# Mutations in a minibinder against a DUF2867 domain-containing protein

The target is a DUF2867 domain-containing protein from Insolitispirillum peregrinum.

Target sequence: MSQFPSASLLSAEAESYPYHDAFRAGIGDHLPSSQMLIRAFFASFPGWAAALMRLRNAMTRRLGLKSDNPPLFLTTPFEVGQEIGVFRLLAITPHEVIIGQNDRHLDFRLSLHVIPSTTGTDLEVGSLVKPHNRLGWSYLMLVLPFHLLIAATMVRRMARFLHENRDADRVVMLDQKDGSF

Starting minibinder sequence: MSREEELIRAAIAVIIIALAWKNYERTGILSLEKGAETAKEEVVDDLRAFYGDGYDIYKMIDEVLDFLQ

Co-folded model of the target and the binder:
């Protein structure tokens, strides 16, 4: 069964990823900017989830990323290709942001997708994961319960953040339209 | 104990350890009690939202802490 709307940027490549999920929450009747969507993602990442990632890094001796939470108050717009912690911004469109990373054991993609309808607007957070080897599969199976908990938490917290910040989002969008973007 | 309850308790155990480790990185003191205290402050609402209101997450955090010690 498809877990992505047919309009998702990831729909074409989803077949090549063995693991799929998606979590949805209503966000009222506003349509957030992509910049606010990215801000919501990083602002909504739970401290306990970050602690789990720090513990994993310590246990695996991964030294490539110095990553407490990234600076959430960057004054410059988020751009494709930017790396924030373990996350790389792969695509930014008006209604969808793709985040992901590849490594030797697995690749992952996240879709932050805003879906307007006649009854309101939904936020959909989708995940694709492609393990490359037995270690990657073992890791996925081990972390899967935590991934599900984190993903469900993220969509709930992001929906709240987007609702609470809808007026600030409007100001940001107006400033971007008046400026060089 | 149900499988779901076992999974919740296992998740709580790992979260307590991770929070204790985070505090250790900042303070040099590894304390499971501090990890559990932080979990009560930061994790309960998220676990209730995911697993539902049928579990006393505060009590389960204390019970898991006792098990870990």
């Amino acid at each position: 069964m498809s877990q992505f709307p047919s309009a998702s940027l990831l729909s074409a490549e989803a077949e090549s990823y063995p693991y799929h999920d998606a979590f949805r929450a209503g966000i009222g009747d506003h349509l957030p900017s992509s910049q606010m969507l990215i801000r919501a993602f990083f602002a909504s990442f739970p401290g306990w989830a970050a602690a789990l990632m720090r513990l994993r890094n310590a246990m695996t001796r991964r030294l490539g990323l110095k990553s407490d939470n990234p600076p959430l108050f960057l004054t410059t717009p988020f751009e494709v290709g930017q790396e924030i912690g373990v996350f790389r911004l792969l695509a930014i469109t008006p209604h969808e942001v793709i985040i992901g990373q590849n490594d030797r054991h697995l690749d992952f993609r996240l879709s932050l997708h805003v879906i307007p309808s006649t009854t309101g607007t939904d936020l959909e957070v989708g995940s694709l994961v492609k393990p490359h080897n037995r270690l990657g599969w073992s890791y996925l199976m081990l972390v899967l319960p935590f991934h599900l908990l984190i993903a469900a938490t993220m969509v709930r917290r992001m929906a709240r953040f987007l609702h609470e910040n809808r007026d600030a989002d409007r100001v940001v969008m107006l400033d971007q339209k008046d400026g060089s973007f | 104990m149900s499988r779901e309850e076992e999974l919740i308790r296992a998740a709580i155990a790992v979260i307590i350890i991770a929070l204790a480790w985070k505090n250790y990185e900042r303070t040099g003191i590894l304390s499971l009690e501090k990890g559990a205290e932080t979990a009560k402050e930061e994790v309960v609402d998220d676990l209730r939202a995911f697993y539902g209101d049928g579990y006393d997450i505060y009590k389960m955090i204390d019970e898991v802490l006792d098990f870990l010690q």

All structures and binding effects described here are computed predictions, not measurements.

## 1. Position 42

Mutating glutamate 42 to histidine, in the binder's second helix, is predicted to weaken binding. Glu42 only grazes the target's Gly47, Trp48 and Arg157, and histidine keeps marginal contact with the last two. Losing a negative charge near the arginine may be the cost. The starting design remains the baseline.

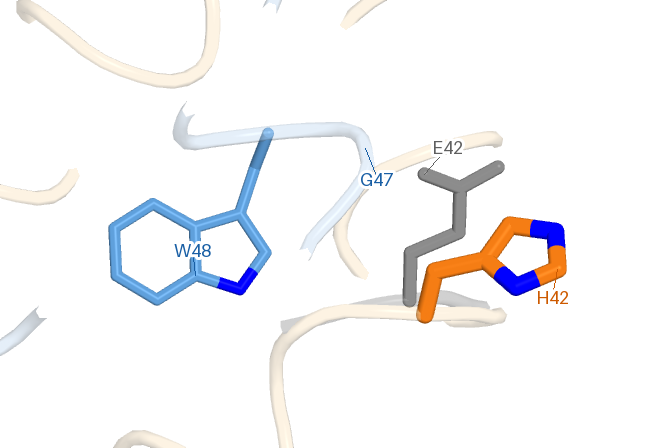
Glutamate 42 to histidine near Gly47 and Trp48, with the old side chain gray, the new one orange and target residues blue. In every panel, a dashed line is a polar contact in that particular model; the text follows the consensus of the predictions, so the two can differ.

## 2. Position 47

With leucine 47 to tyrosine, also in the second helix, predicted binding is weaker. Both side chains rest against the target's Leu149, and the binder's Glu42 gains a hydrogen bond to the backbone of target Trp48. These contacts do not explain the decline, and Leu47 stays.

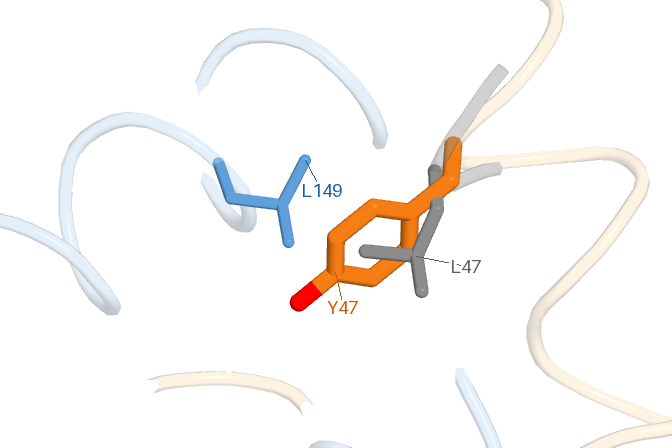
Leucine 47 to tyrosine beside target Leu149.

## 3. Positions 11, 43 and 46

This variant combines alanine 11 to leucine in the first helix with valine 43 to methionine and aspartate 46 to valine in the second. It is predicted to impair binding severely and is discarded.

No reliable binding mode emerges. In the baseline, Ala11 touches target Phe146 and Val43 touches Trp48, while Asp46 hydrogen-bonds to Trp48 and forms salt bridges with Arg156 and Arg157. Valine cannot make those polar interactions, although the mutations' separate effects are unresolved here.

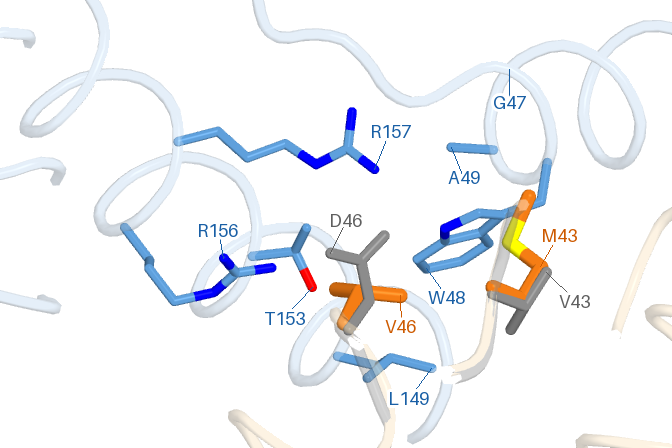
Aspartate 46 to valine and valine 43 to methionine, overlaid on the baseline pose near target Trp48, Thr153, Arg156 and Arg157.

## 4. Positions 18, 25 and 43

The predicted effect of alanine 18 to serine and glutamate 25 to glutamine in the first helix, plus valine 43 to serine in the second, is negative. Ala18 nestles among target Ala51, Leu52 and Leu55, whereas serine meets Trp48 and Leu52. Gln25 loses the salt bridge to target Arg54, Ser43 hardly reaches Trp48, and neighboring binder residues lose packing too. Both poorer nonpolar contact and the lost charge could contribute. The baseline stands.

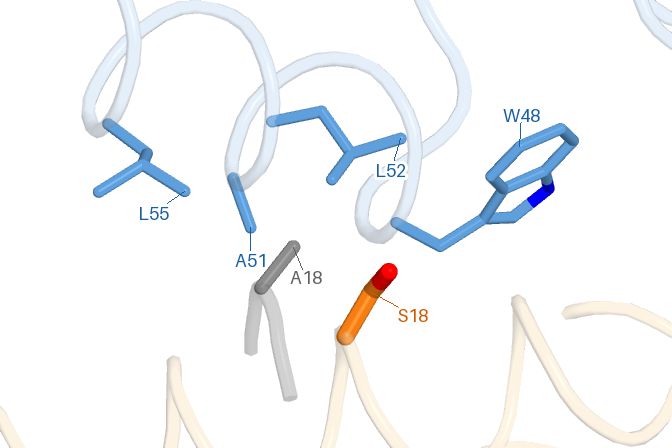
Alanine 18 to serine among target Trp48, Ala51, Leu52 and Leu55.

## 5. Positions 21, 22 and 49

Together, tryptophan 21 to tyrosine and lysine 22 to glutamate in the first helix and alanine 49 to asparagine in the second are predicted to strengthen binding. Each keeps its target partners: Leu55 and Ala58 for position 21, Ala51 for 22, and Arg156 for 49. Glutamate may suit the vicinity of target Arg54 better than lysine does, but the contacts single out no cause. All three mutations enter the baseline.

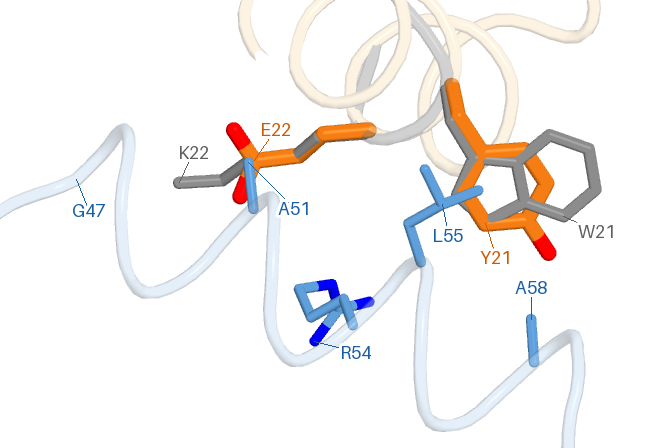
Tryptophan 21 to tyrosine and lysine 22 to glutamate near target Ala51, Arg54, Leu55 and Ala58.

## 6. Positions 7, 15 and 19

Leucine 7 to isoleucine, isoleucine 15 to glutamate and leucine 19 to tryptophan, all in the first helix, are jointly predicted to weaken binding greatly. The variant cannot be placed with confidence and is dropped. In the baseline, Leu7 contacts target Pro145, Ile15 contacts Trp48 and Leu52, and Leu19 contacts Trp48 and Ala51. Forcing a charge against the hydrophobic partners of position 15 is one plausible cause.

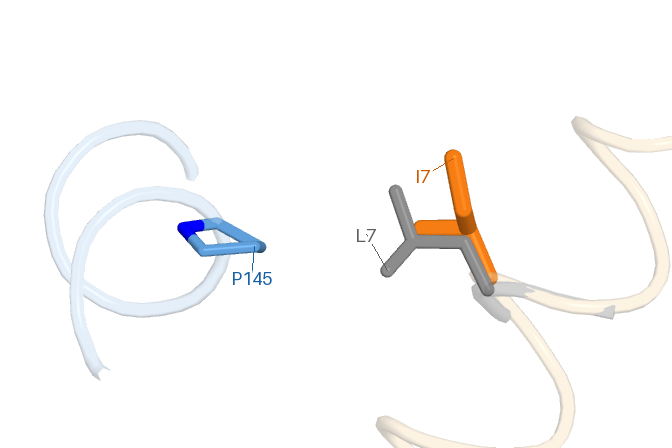
Leucine 7 to isoleucine, overlaid on the baseline pose beside target Pro145.

## 7. Position 50

Predicted binding is much weaker with phenylalanine 50 to methionine, in the second helix. The ring covers target Leu148, Leu149 and Ala152, while methionine reaches only Leu149, suggesting that this patch needs a broad nonpolar face. Elsewhere on the binder, Glu22 replaces Glu25 in the salt bridge to target Arg54, and Glu42 gains a hydrogen bond to the Trp48 backbone. Phe50 is retained.

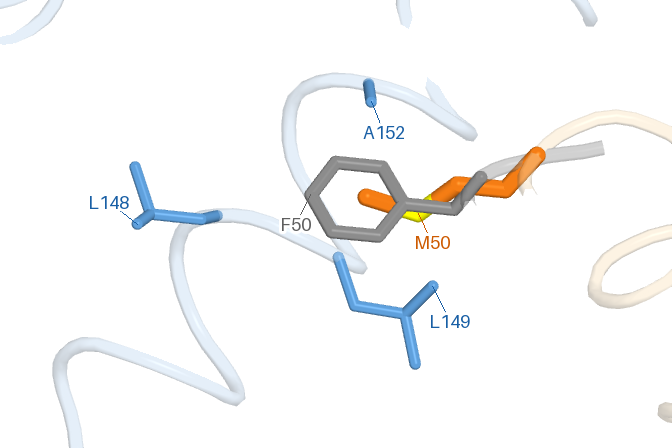
Phenylalanine 50 to methionine against target Leu148, Leu149 and Ala152.

## 8. Positions 15, 25 and 42

Isoleucine 15 to alanine, glutamate 25 to arginine and glutamate 42 to serine together have a strongly negative predicted effect, and the baseline is unchanged. With no dependable structure for the variant, any explanation is tentative. Alanine would offer target Trp48 and Leu52 less surface, arginine could repel its former salt-bridge partner Arg54, and serine removes a charge near Arg157.

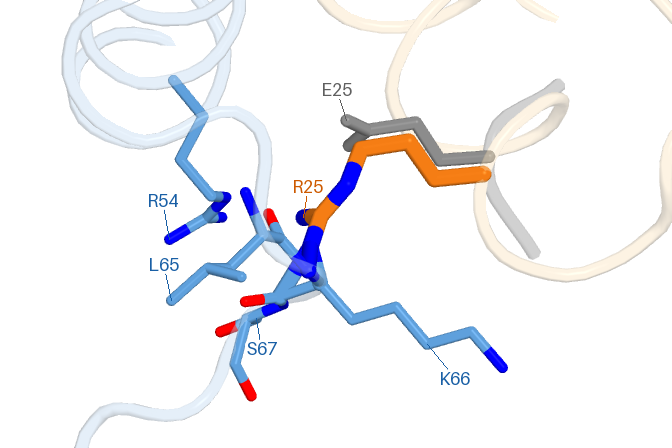
Glutamate 25 to arginine with target Arg54, Leu65, Lys66 and Ser67.

## 9. Position 15

The mutation isoleucine 15 to leucine is predicted to impair binding. Both isomers lie against target Trp48 and Leu52, so the contacts give no clear reason. Side-chain shape may matter here as well as hydrophobicity. Ile15 stays.

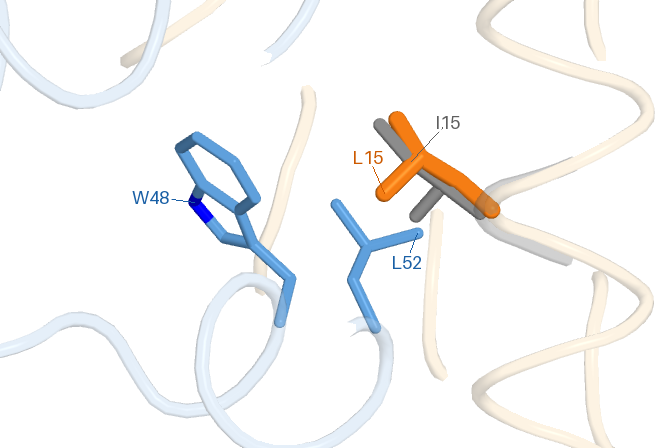
Isoleucine 15 to leucine against target Trp48 and Leu52.

## 10. Position 19

Changing leucine 19 to phenylalanine is predicted to improve binding. The ring keeps leucine's contacts with target Trp48 and Ala51 and extends to Gly47, whose lack of a side chain probably leaves room for a flat group. The binder's Val14 also reaches target Leu52, and Glu22 trades contact with Ala51 for a salt bridge to Arg54. This variant becomes the baseline.

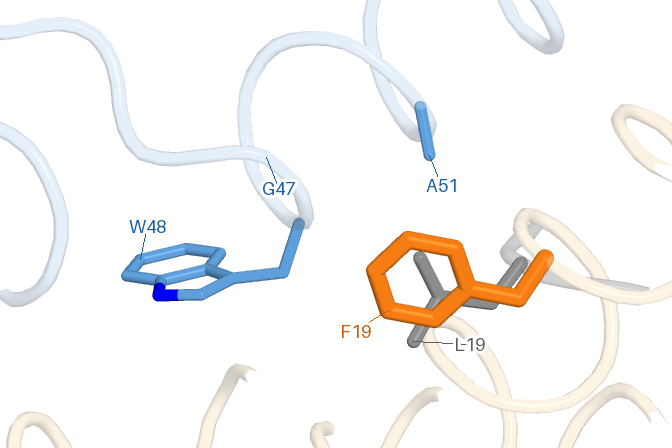
Leucine 19 to phenylalanine beside target Gly47, Trp48 and Ala51.

## 11. Positions 10, 22 and 25

For alanine 10 to lysine, glutamate 22 to asparagine and glutamate 25 to arginine, all in the first helix, the predicted effect is negative. Both glutamates form salt bridges with target Arg54. Asn22 offers only a hydrogen bond, and Arg25 brings a like charge close, so poorer charge matching is a likely factor. Position 10 still just brushes target Phe146, while the binder's Ala11 loses its packing there. None is kept.

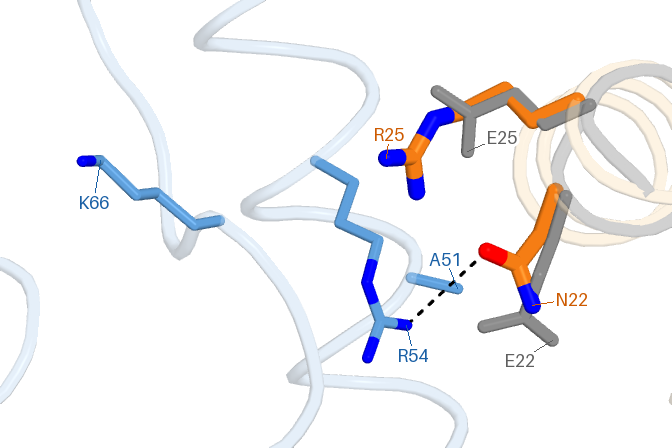
Glutamate 22 to asparagine and glutamate 25 to arginine near target Ala51, Arg54 and Lys66.

## 12. Position 11

Predicted binding is stronger with alanine 11 to glutamine. The longer side chain preserves contact with target Phe146 and adds a hydrogen bond to the backbone of Pro145. Its amide apparently satisfies a polar group beside otherwise hydrophobic surface. Gln11 joins the baseline.

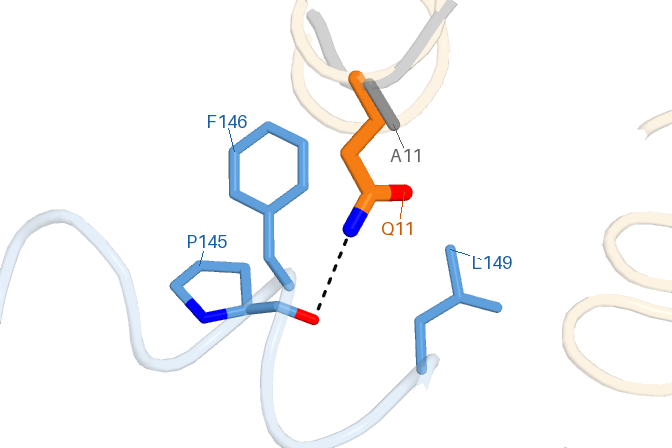
Alanine 11 to glutamine near target Pro145, Phe146 and Leu149.

## 13. Position 46

On its own, aspartate 46 to valine is predicted to weaken binding sharply. Aspartate packs against target Trp48 and Thr153, hydrogen-bonds to Trp48 and pairs with Arg157. With valine the binder shifts, and position 46 meets Pro145 and Leu149 instead. Gln11 moves its hydrogen bond to the backbone of target Met141, while Leu7 and Val14 lose their respective contacts with Pro145 and Phe146. Asp46 thus appears to hold the binder in register, and it is retained.

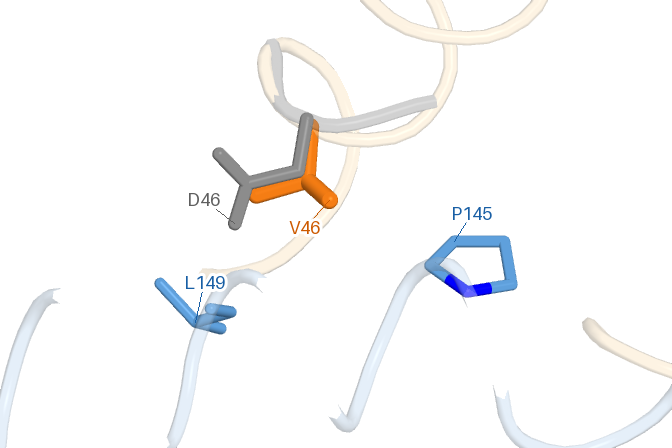
Aspartate 46 to valine near target Pro145 and Leu149, with the baseline binder overlaid on the new pose.

## 14. Positions 19, 47 and 50

Combining phenylalanine 19 to leucine, leucine 47 to tryptophan and phenylalanine 50 to lysine gives far weaker predicted binding. On the target, Leu19 keeps only Ala51 and Lys50 only Leu149, although Trp47 adds Trp48 to its Leu149 contact. The Gln11 hydrogen bond also disappears. Losing both phenylalanines probably matters, consistent with variants 7 and 10. The baseline holds.

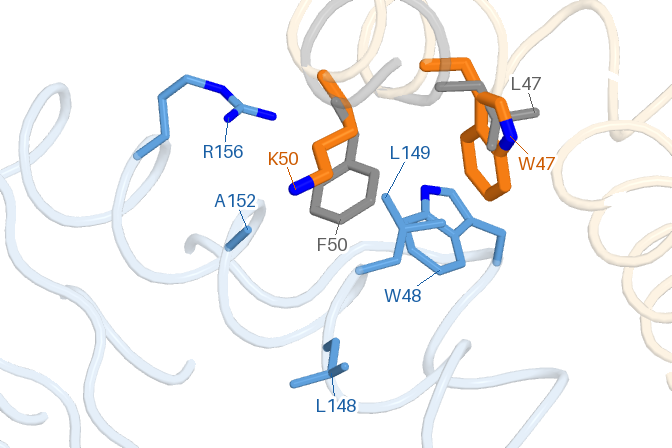
Phenylalanine 50 to lysine and leucine 47 to tryptophan near target Trp48, Leu148, Leu149 and Ala152.

## 15. Position 49

Reverting asparagine 49 to alanine leaves predicted binding essentially unchanged. Either residue leans on target Arg156, which suggests that the gain in variant 5 owes more to position 21, 22 or both. Asn49 remains in the baseline.

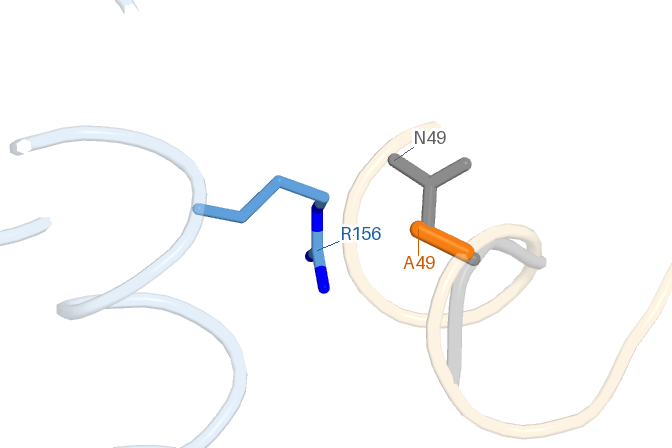
Asparagine 49 to alanine beside target Arg156.

## 16. Positions 22, 46 and 50

Glutamate 22 to valine, aspartate 46 to tyrosine and phenylalanine 50 to methionine are together predicted to impair binding heavily. No credible arrangement of the complex is found. The variant removes the acidic partners of target Arg54 at position 22 and Arg157 at position 46, and repeats the unfavorable mutation of variant 7. Any of these could contribute, and none is adopted.

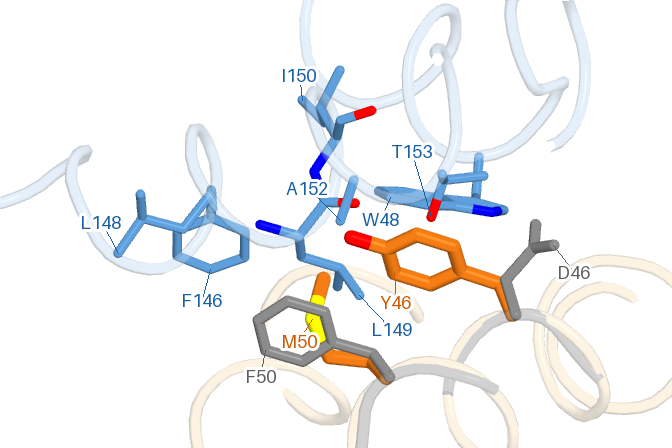
Aspartate 46 to tyrosine and phenylalanine 50 to methionine, overlaid on the baseline pose near target Trp48, Leu148, Leu149, Ala152 and Thr153.

## 17. Positions 42, 49 and 50

The second-helix mutations glutamate 42 to tryptophan, asparagine 49 to serine and phenylalanine 50 to tyrosine are jointly predicted to weaken binding. Trp42 merely skims target Trp48, losing the faint contacts with Gly47 and Arg157, while Ser49 and Tyr50 keep their predecessors' partners. The lost charge or tyrosine's added hydroxyl may be responsible, but the contacts do not settle it. The baseline is kept.

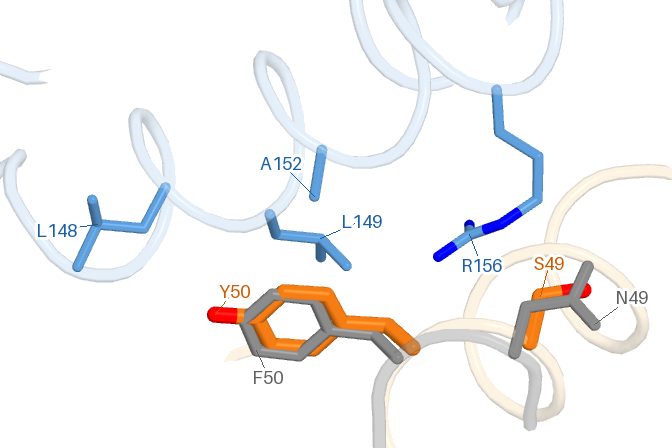
Phenylalanine 50 to tyrosine and asparagine 49 to serine near target Leu148, Leu149, Ala152 and Arg156.

## Final design and target preferences

The best design is variant 12, which carries Gln11, Phe19, Tyr21, Glu22 and Asn49. Its interface is modelled with confidence, and its predicted binding is much stronger than that of the starting design.

Final sequence: MSREEELIRAQIAVIIIAFAYENYERTGILSLEKGAETAKEEVVDDLRNFYGDGYDIYKMIDEVLDFLQ

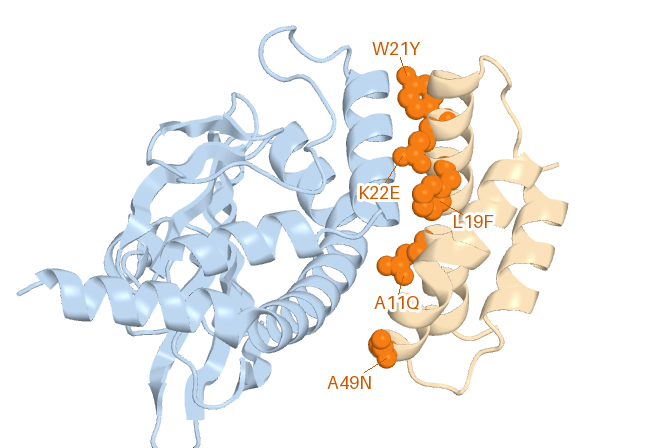
The final complex, with the target pale blue, the binder pale orange and side chains that differ from the start as orange spheres.

The predictions favor close nonpolar packing on two helical stretches of the target. Around target Trp48, Ala51 and Leu52, they favor isoleucine at binder position 15 and phenylalanine at 19, alongside Ala18, Tyr21 and Val43, whose individual roles are not isolated. On target Leu148, Leu149 and Ala152, they favor phenylalanine at 50, with leucine at 47.

Among polar residues, they favor Asp46 facing target Trp48 and Arg157, Gln11 reaching the Pro145 backbone, and acidic side chains near Arg54. Position 49 accepts alanine or asparagine. The changes to avoid are removing the Asp46 carboxylate or the Phe50 ring and, less certainly, replacing Glu42, putting polar groups on the hydrophobic patches or placing positive charge beside target Arg54.